# Notebook: a nanobody against a bacterial PH domain

The target is a PH domain-containing protein from Bacillota, and the sequence shown may be only one domain of it. The binder is a nanobody, a single antibody domain of 113 residues. Everything here is computed: no binder on these pages has been made or tested, and both structures and binding effects are predictions.

Target sequence: MFEQDMESALDNQKLKEEWVAALLGLMRQLKEWTVEQIKVWQAEAGDRVIPNVIELTTERNEQYIGRYYAPMLVITAENCLVEILPAGRFAIGAIGRVDMMSGRRSYSFLYSRRKGWVCMENRRPLTKELYLELLNQLA

Starting nanobody: DVQLVESGGGLVQPGGSLRLSCAASESISSFKFMAWYRQGPGEQRELVAVIKRDGRTFYADSVKGRFTISRDNAKNMVYLLMSNLRPEDTAVYYCNRTSGPPWGQGTQVTVSS

Computed backbone of the complex, before any changes:
């Protein structure tokens, strides 16, 4: 009764904290990889359009864990915009999902304690190489 | 090519407000997004605000709650309403439908006491 309700509330708070920490880590890593690649492109001679990236804070309200703030990324490039944002937590076999989308095209990353972040569509672990490949395909 | 002309900048005191305008030479309703960027003295150009075709908006954390991007498709105009201005908002402001060239001349905003 009261013990189960309190245990459930503490479990949900722990889950929220774990999910938010995973999101912060992911978005920081993706922003770092993006900025690193922008520096490479800026150093190259040519007429490439250089993307811009911002990290911003979005408010979420999800079943069981309630309201929280989470990071997201917005990347602007030549006539396209890529959003990287937390999606719902109701992904099978994962703690949560992040979507990377531009218009109707998208890729999703699933987070689990055992595997970390994995791309849903191709089952590959998230690396800088994979991330930049997907960003290029969305742009 | 689409020509974009920024206007509405000026000198304001801290806490003041300005509305920037961006006039487009052709229809903006087909653009996937419009954005405002700014470049302060000795700084790189940074993204400030975005408005998507569907009306959704995004703001850099440094301006969230103080700046509002909007558009009027009938007038081919994009606006940036800036309130509670701070000295660190001092910059040349640019609008664009992309993240790169060509850039307009921009409009200078100076926040100084």
């Amino acid at each position: 009764m009261f013990e189960q309700d309190m245990e459930s509330a503490l479990d949900n708070q722990k889950l929220k904290e774990e999910w938010v920490a995973a999101l912060l880590g992911l978005m920081r890593q993706l922003k770092e990889w993006t900025v690193e690649q922008i520096k490479v492109w800026q150093a190259e001679a040519g007429d490439r359009v250089i993307p811009n990236v911002i990290e911003l804070t979005t408010e979420r309200n999800e079943q069981y864990i309630g309201r929280y703030y989470a990071p997201m990324l917005v990347i602007t490039a030549e006539n396209c915009l890529v959003e990287i944002l937390p999606a719902g937590r109701f992904a099978i076999g994962a703690i949560g999902r992040v979507d990377m989308m531009s218009g109707r095209r998208s890729y999703s990353f699933l987070y689990s304690r055992r595997k970390g972040w994995v791309c849903m569509e191709n089952r590959r672990p998230l690396t800088k190489e994979l991330y930049l490949e997907l960003l290029n395909q969305l742009a | 090519d689409v020509q974009l002309v920024e206007s509405g900048g000026g000198l304001v005191q801290p806490g003041g407000s300005l509305r920037l305008s961006c006039a487009a030479s052709e229809s903006i309703s087909s653009f996937k997004f419009m954005a405002w960027y700014r470049q302060g003295p000795g700084e790189q150009r940074e993204l400030v605000a975005v408005i998507k075709r569907d009306g959704r908006t995004f703001y850099a954390d440094s301006v969230k709650g103080r700046f509002t991007i909007s558009r009027d498709n009938a007038k081919n105009m994009v606006y940036l309403l800036m309130s509670n201005l701070r000295p660190e908002d001092t910059a040349v402001y640019y609008c664009n439908r992309t993240s790169g060239p060509p850039w307009g001349q921009g409009t200078q905003v100076t926040v100084s006491s």

Residues are numbered sequentially along each chain, so antibody numbering schemes do not apply.

## The site and the first parent

The modelled site lies mostly on target strands. One part is hydrophobic, with Ile54, Leu56, Met72, Val74, Cys80 and Leu81. Polar residues run through it, including Asn52, Thr57, Thr76 and Asn79, and two acids, Glu78 and Glu83, add negative charge.

In the starting model, the binder's CDR1 places Phe33 on Thr76, Cys80 and Leu81, with Lys32 beside Asn79. CDR2 brings Val50, Lys52, Arg56 and Phe58 to the Leu81 and Glu83 side. CDR3 reaches the target through Thr98 and Ser99. Framework residues help too: Tyr37 hydrogen-bonds to Thr76, and Asp61 and Lys64 hold Thr57. This design is the first parent.

## Round 1: Phe33 to Ser

The mutation Phe33 to Ser is expected to hurt, and by a large margin, so the parent stays. In the parent, this CDR1 ring lies against the target's Thr76, Cys80 and Leu81. The Ser variant gives no pose reliable enough to read new contacts from. Ser is small and polar, so the likely loss is the broad hydrophobic surface that covered Cys80 and Leu81.

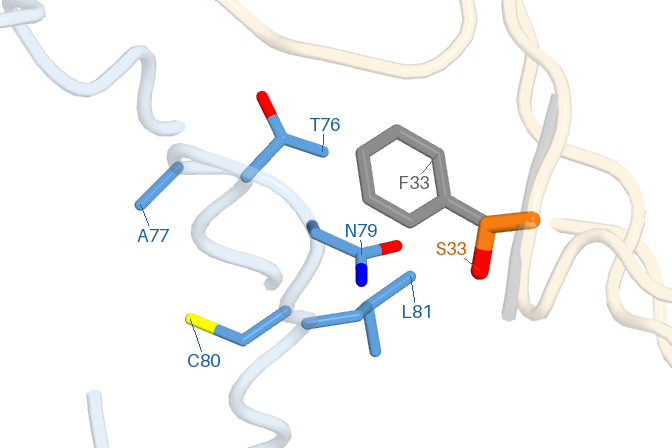
Phe33 to Ser laid onto the parent's pose, near target Thr76, Ala77, Asn79, Cys80 and Leu81; old side chain gray, new one orange, target residues blue. These views use one predicted model apiece and draw its polar contacts as dashes; a bond that most other predictions lack is treated as absent in the text.

## Round 2: Lys32 to Ser

For Lys32 to Ser, the predicted effect is negative, though not as severe as in round 1. The parent is kept. Lys32 neighbours Phe33 in CDR1 and rests against the target's Asn79. The model of the variant is too uncertain to show what Ser32 does. Ser is shorter and uncharged, so it probably covers Asn79 less well.

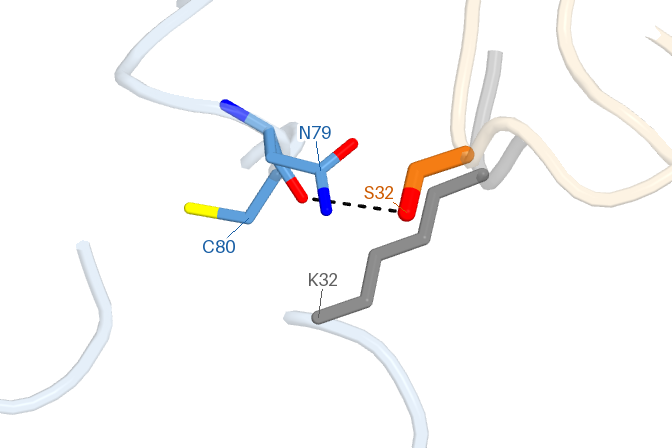
Lys32 to Ser, with target Asn79 and Cys80.

## Round 3: Tyr59 to Arg and Gly100 to Ile

This round pairs Tyr59 to Arg in CDR2 with Gly100 to Ile in CDR3. Together they are expected to hurt badly, and the parent does not change. Both original residues sit at the edge of the interface: Tyr59 only grazes the target's Ile54 and Leu56, and Gly100 only grazes Val49. With so little contact to lose, the old contacts do not explain the size of the drop. The variant's pose is unreliable, and nothing here separates the two mutations.

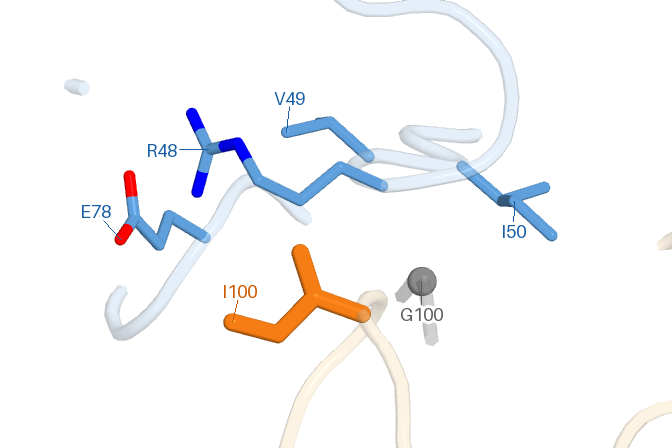
Gly100 to Ile, with target Arg48, Val49, Ile50 and Glu78.

## Round 4: Phe33 to Tyr and Lys52 to Arg

Phe33 to Tyr and Lys52 to Arg are made together, and the predicted effect is strongly negative. The parent holds. Phe33 covers Thr76, Cys80 and Leu81 on the target, while Lys52, in CDR2, lies along Leu81 and forms a salt bridge with Glu83. On paper both swaps are mild: Tyr keeps the aromatic ring and Arg keeps the positive charge. The new contacts cannot be read with confidence, and the pair alone does not say which mutation is responsible.

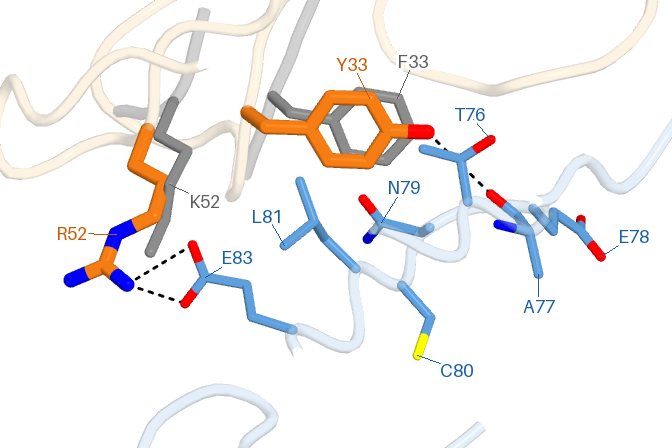
Phe33 to Tyr and Lys52 to Arg, with target Thr76, Ala77, Glu78, Asn79, Cys80, Leu81 and Glu83.

## Round 5: Val50 to His

Val50 to His is expected to hurt a great deal, leaving the parent in place. Val50 is a CDR2 residue whose small hydrophobic side chain sits on the target's Leu81. His is larger and more polar, which probably suits a spot beside Leu poorly. No trustworthy pose shows where the new ring would go.

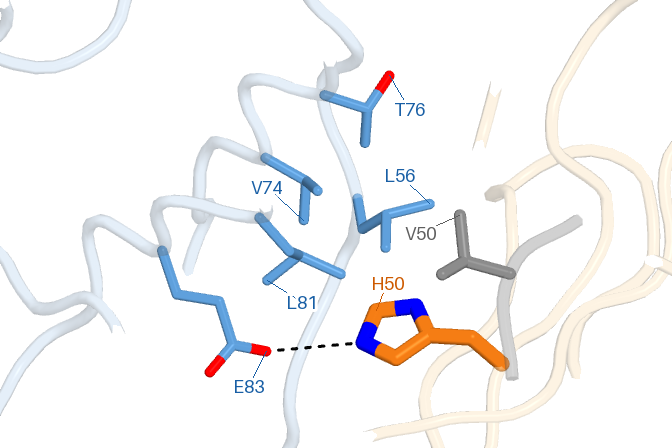
Val50 to His, with target Leu56, Val74, Thr76, Leu81 and Glu83.

## Round 6: Phe58 to Met

A large negative effect is predicted for Phe58 to Met, and the parent carries on. Phe58, in CDR2, spreads over the target's Leu56, Met72 and Val74 and also touches Glu83. Met is hydrophobic as well, so a simple loss of greasy character is not the answer. The variant's pose is uncertain, and the contacts leave the drop unexplained.

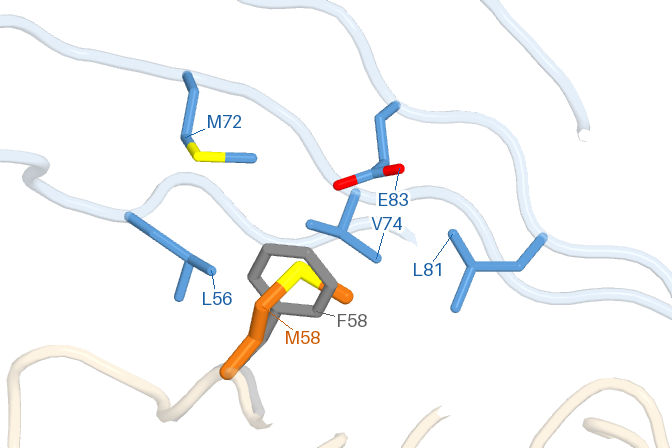
Phe58 to Met, with target Leu56, Met72, Val74, Leu81 and Glu83.

## Round 7: Lys52 to His

Lys52 to His is expected to hurt, again by a wide margin, and the parent remains. Lys52 does two jobs in the parent: it lies on the target's Leu81 and pairs its charge with Glu83. His is shorter and usually carries little positive charge at neutral pH, so a weaker hold on Glu83 is a reasonable inference. The model offers no dependable contacts for His52.

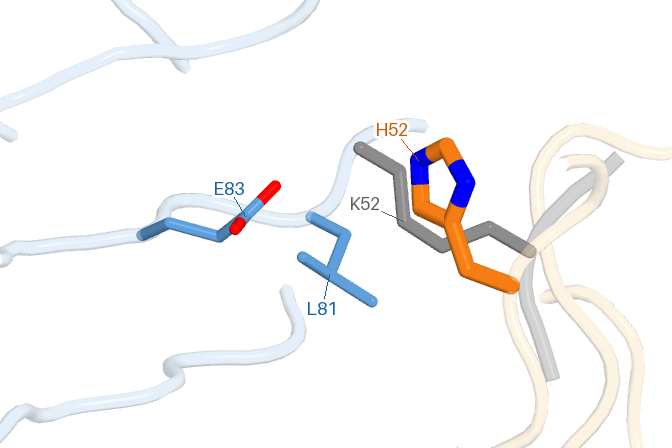
Lys52 to His, with target Leu81 and Glu83.

## Round 8: Lys52 to Arg

Tried alone, Lys52 to Arg has a strongly negative predicted effect, and the parent is unchanged. This mutation was half of round 4, on the same parent, so it is enough by itself to bring a large predicted loss. Arg keeps the positive charge that Lys52 offers Glu83, so charge cannot be the whole story. Arg is bulkier at its tip, but with no reliable pose the cause stays open.

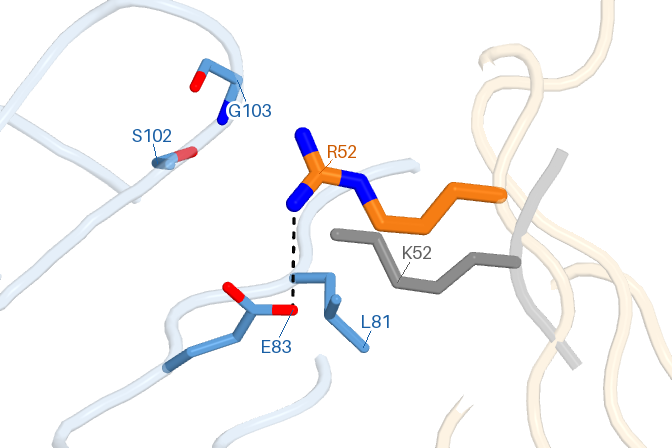
Lys52 to Arg, with target Leu81, Glu83, Ser102 and Gly103.

## Round 9: Arg56 to Lys and Phe58 to Arg

Two CDR2 mutations, Arg56 to Lys and Phe58 to Arg, are made together and are expected to help. The variant becomes the new parent. Before, Arg56 held the salt bridge with the target's Glu83, and Phe58 covered Leu56, Met72, Val74 and Glu83. Now Lys56 has no steady contact, while Arg58 takes over a salt bridge with Glu83 and still lies on Met72 and Val74. Lys52 also rests against Glu83, and the backbone of Arg45 hydrogen-bonds to Asn52. A long, charged side chain at 58 can plausibly serve both the acid and its hydrophobic neighbours, but the gain belongs to the pair.

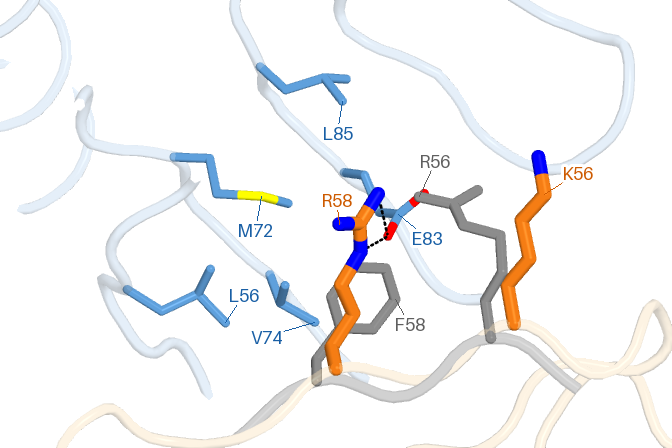
Phe58 to Arg and Arg56 to Lys, with target Leu56, Met72, Val74, Glu83 and Leu85.

## Round 10: Phe33 to Val and Val50 to Ala

Phe33 to Val and Val50 to Ala, taken together, are expected to hurt severely. The round 9 design stays as parent. Phe33 covers the target's Thr76, Cys80 and Leu81, and Val50 also sits on Leu81. Both replacements are hydrophobic but smaller, so the likely problem is lost coverage around Leu81. The pose is not dependable, and the share of each mutation is unknown.

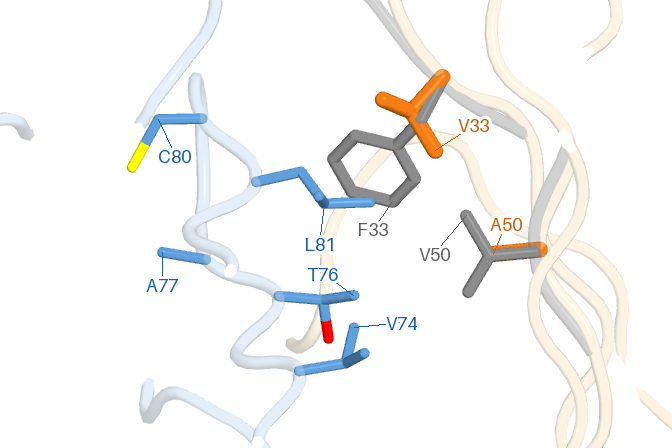
Phe33 to Val and Val50 to Ala laid onto the parent's pose, with target Val74, Thr76, Ala77, Cys80 and Leu81.

## Round 11: Phe33 to Tyr

On its own, Phe33 to Tyr has a strongly positive predicted effect, and this variant is the new parent. Tyr33 keeps the contacts Phe33 had with Thr76, Cys80 and Leu81, and its side chain adds a hydrogen bond to the backbone of the target's Ala77. An aromatic ring that also carries a polar group seems to suit this mixed patch. In CDR3, Thr98 gains a backbone-to-backbone hydrogen bond with Glu78. Ser99 gains a hydrogen bond to the backbone of Asn52 but loses its backbone pairing with Ala77 and its contact with Pro51. The Arg45 bond to Asn52 goes as well. The same mutation sat in the losing pair of round 4, beside Lys52 to Arg and on an earlier parent.

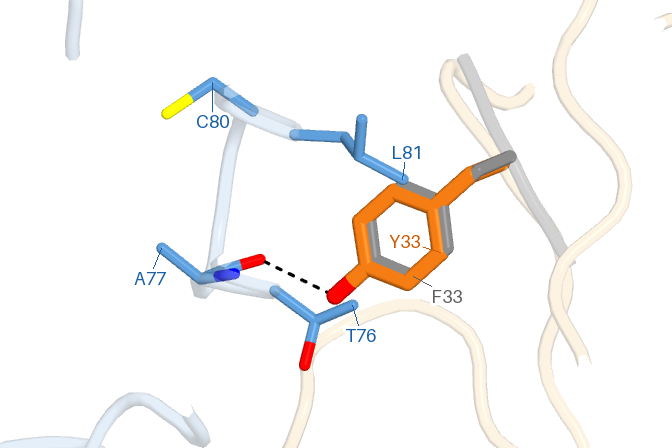
Phe33 to Tyr, with target Thr76, Ala77, Cys80 and Leu81.

## Round 12: Thr98 to Ile and Ser99 to Leu

Thr98 to Ile and Ser99 to Leu change neighbouring CDR3 residues, and the pair is expected to hurt heavily. The parent stays. Thr98 lies on the target's Glu78 and shares a backbone hydrogen bond with it. Ser99 uses its side chain to hydrogen-bond to the backbone of Ile50, Asn52 and Thr76, and it also touches Thr76 and Ala77. Ile and Leu have no side-chain hydroxyl and are bulkier, so Leu99 cannot make those side-chain bonds. No confident model shows what replaces them, and the two effects cannot be split.

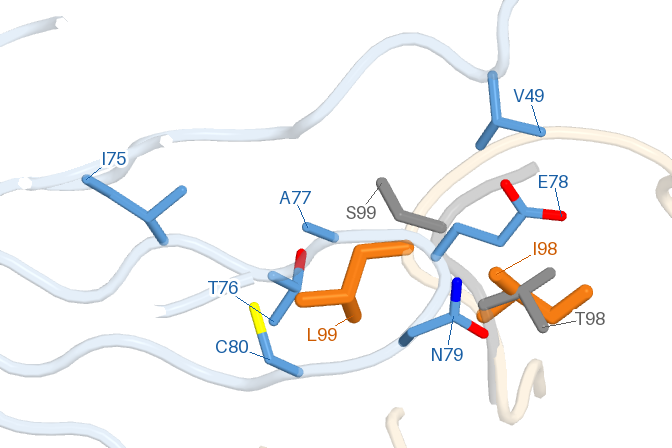
Ser99 to Leu and Thr98 to Ile laid onto the parent's pose, with target Val49, Ile75, Thr76, Ala77, Glu78, Asn79 and Cys80.

## Round 13: Lys52 to Ser

Lys52 to Ser is expected to hurt by a large margin, so the parent is retained. This time the pose can be read. Lys52 had lain on the target's Leu81 and Glu83 and formed a salt bridge with Glu83; Ser52 makes only slight contact with Leu81. Lys56 picks up a salt bridge with Glu83, yet the prediction still falls. Ser is short and uncharged, and a charge supplied from position 56 does not seem to make up for that.

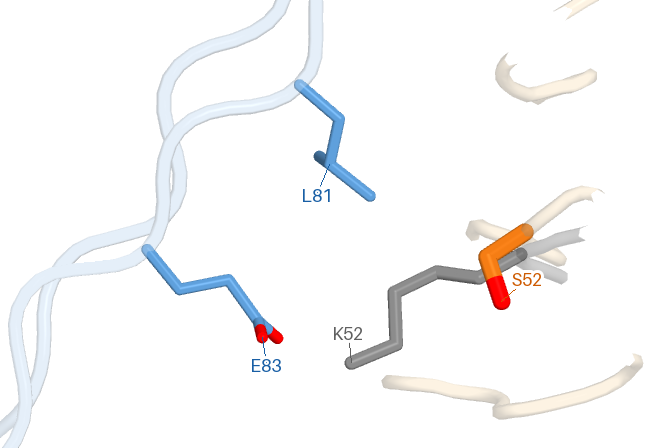
Lys52 to Ser, with target Leu81 and Glu83.

## Round 14: Thr98 to Ser

The predicted effect of Thr98 to Ser is positive, and the variant becomes the parent. Ser98 still touches the target's Glu78, though the backbone hydrogen bond there is gone. Nearby, Lys32 gains a backbone hydrogen bond to Asn79, and both Lys32 and Tyr33 now rest against that residue. There are costs too: Arg58 no longer touches Val74, and Ser99 drops its bond to the backbone of Asn52. Ser keeps the hydroxyl and sheds a methyl group, so the smaller side chain may let CDR1 settle closer to Asn79.

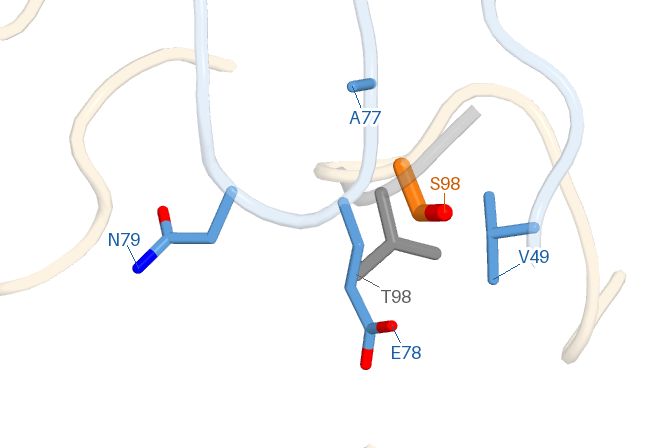
Thr98 to Ser, with target Val49, Ala77, Glu78 and Asn79.

## Round 15: Lys32 to Leu

Lys32 to Leu is expected to hurt, and the parent stands. Lys32 had rested on the target's Asn79 and bonded to it through its backbone; Leu32 only skims Asn79 and Cys80. Tyr33 and Arg97 also lose their contacts with Asn79 that the parent had, namely packing and a backbone hydrogen bond, and Ser99 loses its bond to the backbone of Thr76. Arg58 returns to Val74 and Ser98 bonds to the backbone of Glu78, but these gains do not offset the rest. Leu is uncharged and hydrophobic, a poor match for polar Asn79.

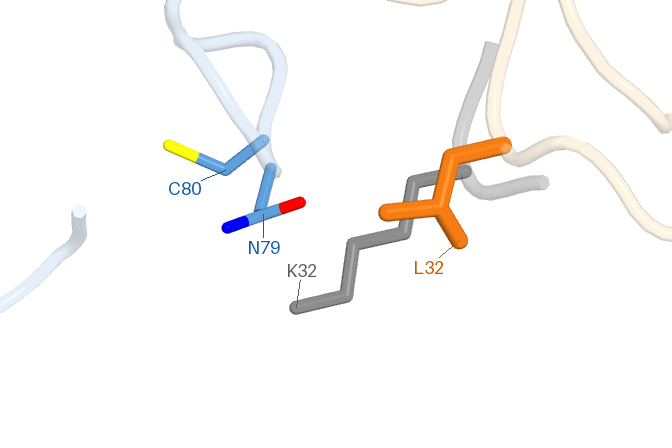
Lys32 to Leu, with target Asn79 and Cys80.

## The best design

The best design is the one from round 14. It carries Phe33 to Tyr, Arg56 to Lys, Phe58 to Arg and Thr98 to Ser, and it is predicted to be far better than the start, with a confidently modelled interface.

Final nanobody: DVQLVESGGGLVQPGGSLRLSCAASESISSFKYMAWYRQGPGEQRELVAVIKRDGKTRYADSVKGRFTISRDNAKNMVYLLMSNLRPEDTAVYYCNRSSGPPWGQGTQVTVSS

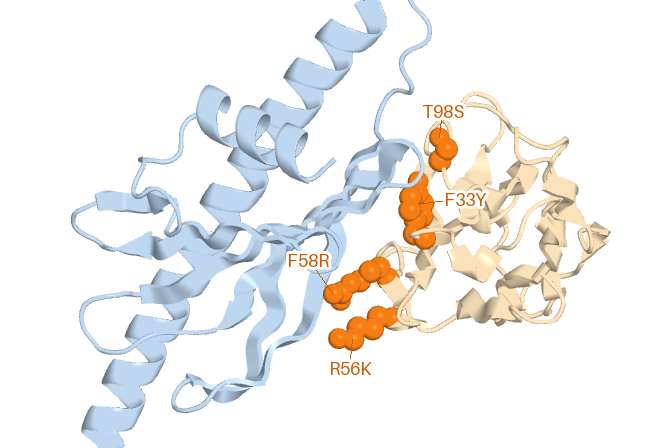
The whole final complex, target pale blue and binder pale orange, with the side chains that differ from the start as orange spheres.

## What this target wants from a binder

The predictions favor an aromatic residue at binder position 33, and Tyr above Phe, because it covers Thr76, Cys80 and Leu81 while bonding to the backbone of Ala77. Ser fails there in the models, and Val does so alongside a second mutation. Position 32 favors Lys beside Asn79, since both Ser and Leu lower the prediction.

Position 52 is the strictest. Lys reaches Leu81 and Glu83, and His, Ser and even Arg all cost heavily, so a positive charge alone is not enough. At position 58, Arg can join Glu83 to the hydrophobic strand residues, though it was tested only with Lys56; Met is a poor choice. Position 50 favors Val against Leu81, with His clearly disfavored and Ala doubtful, as it was tried only in a pair.

In CDR3, small hydroxyl side chains look best: Ser at 98 near Glu78, and Ser at 99 for the target's backbone. Bulky hydrophobic residues at both positions together are best avoided. The unchanged framework contacts from Tyr37, Leu47, Asp61 and Lys64 are also worth keeping, although no round tests them.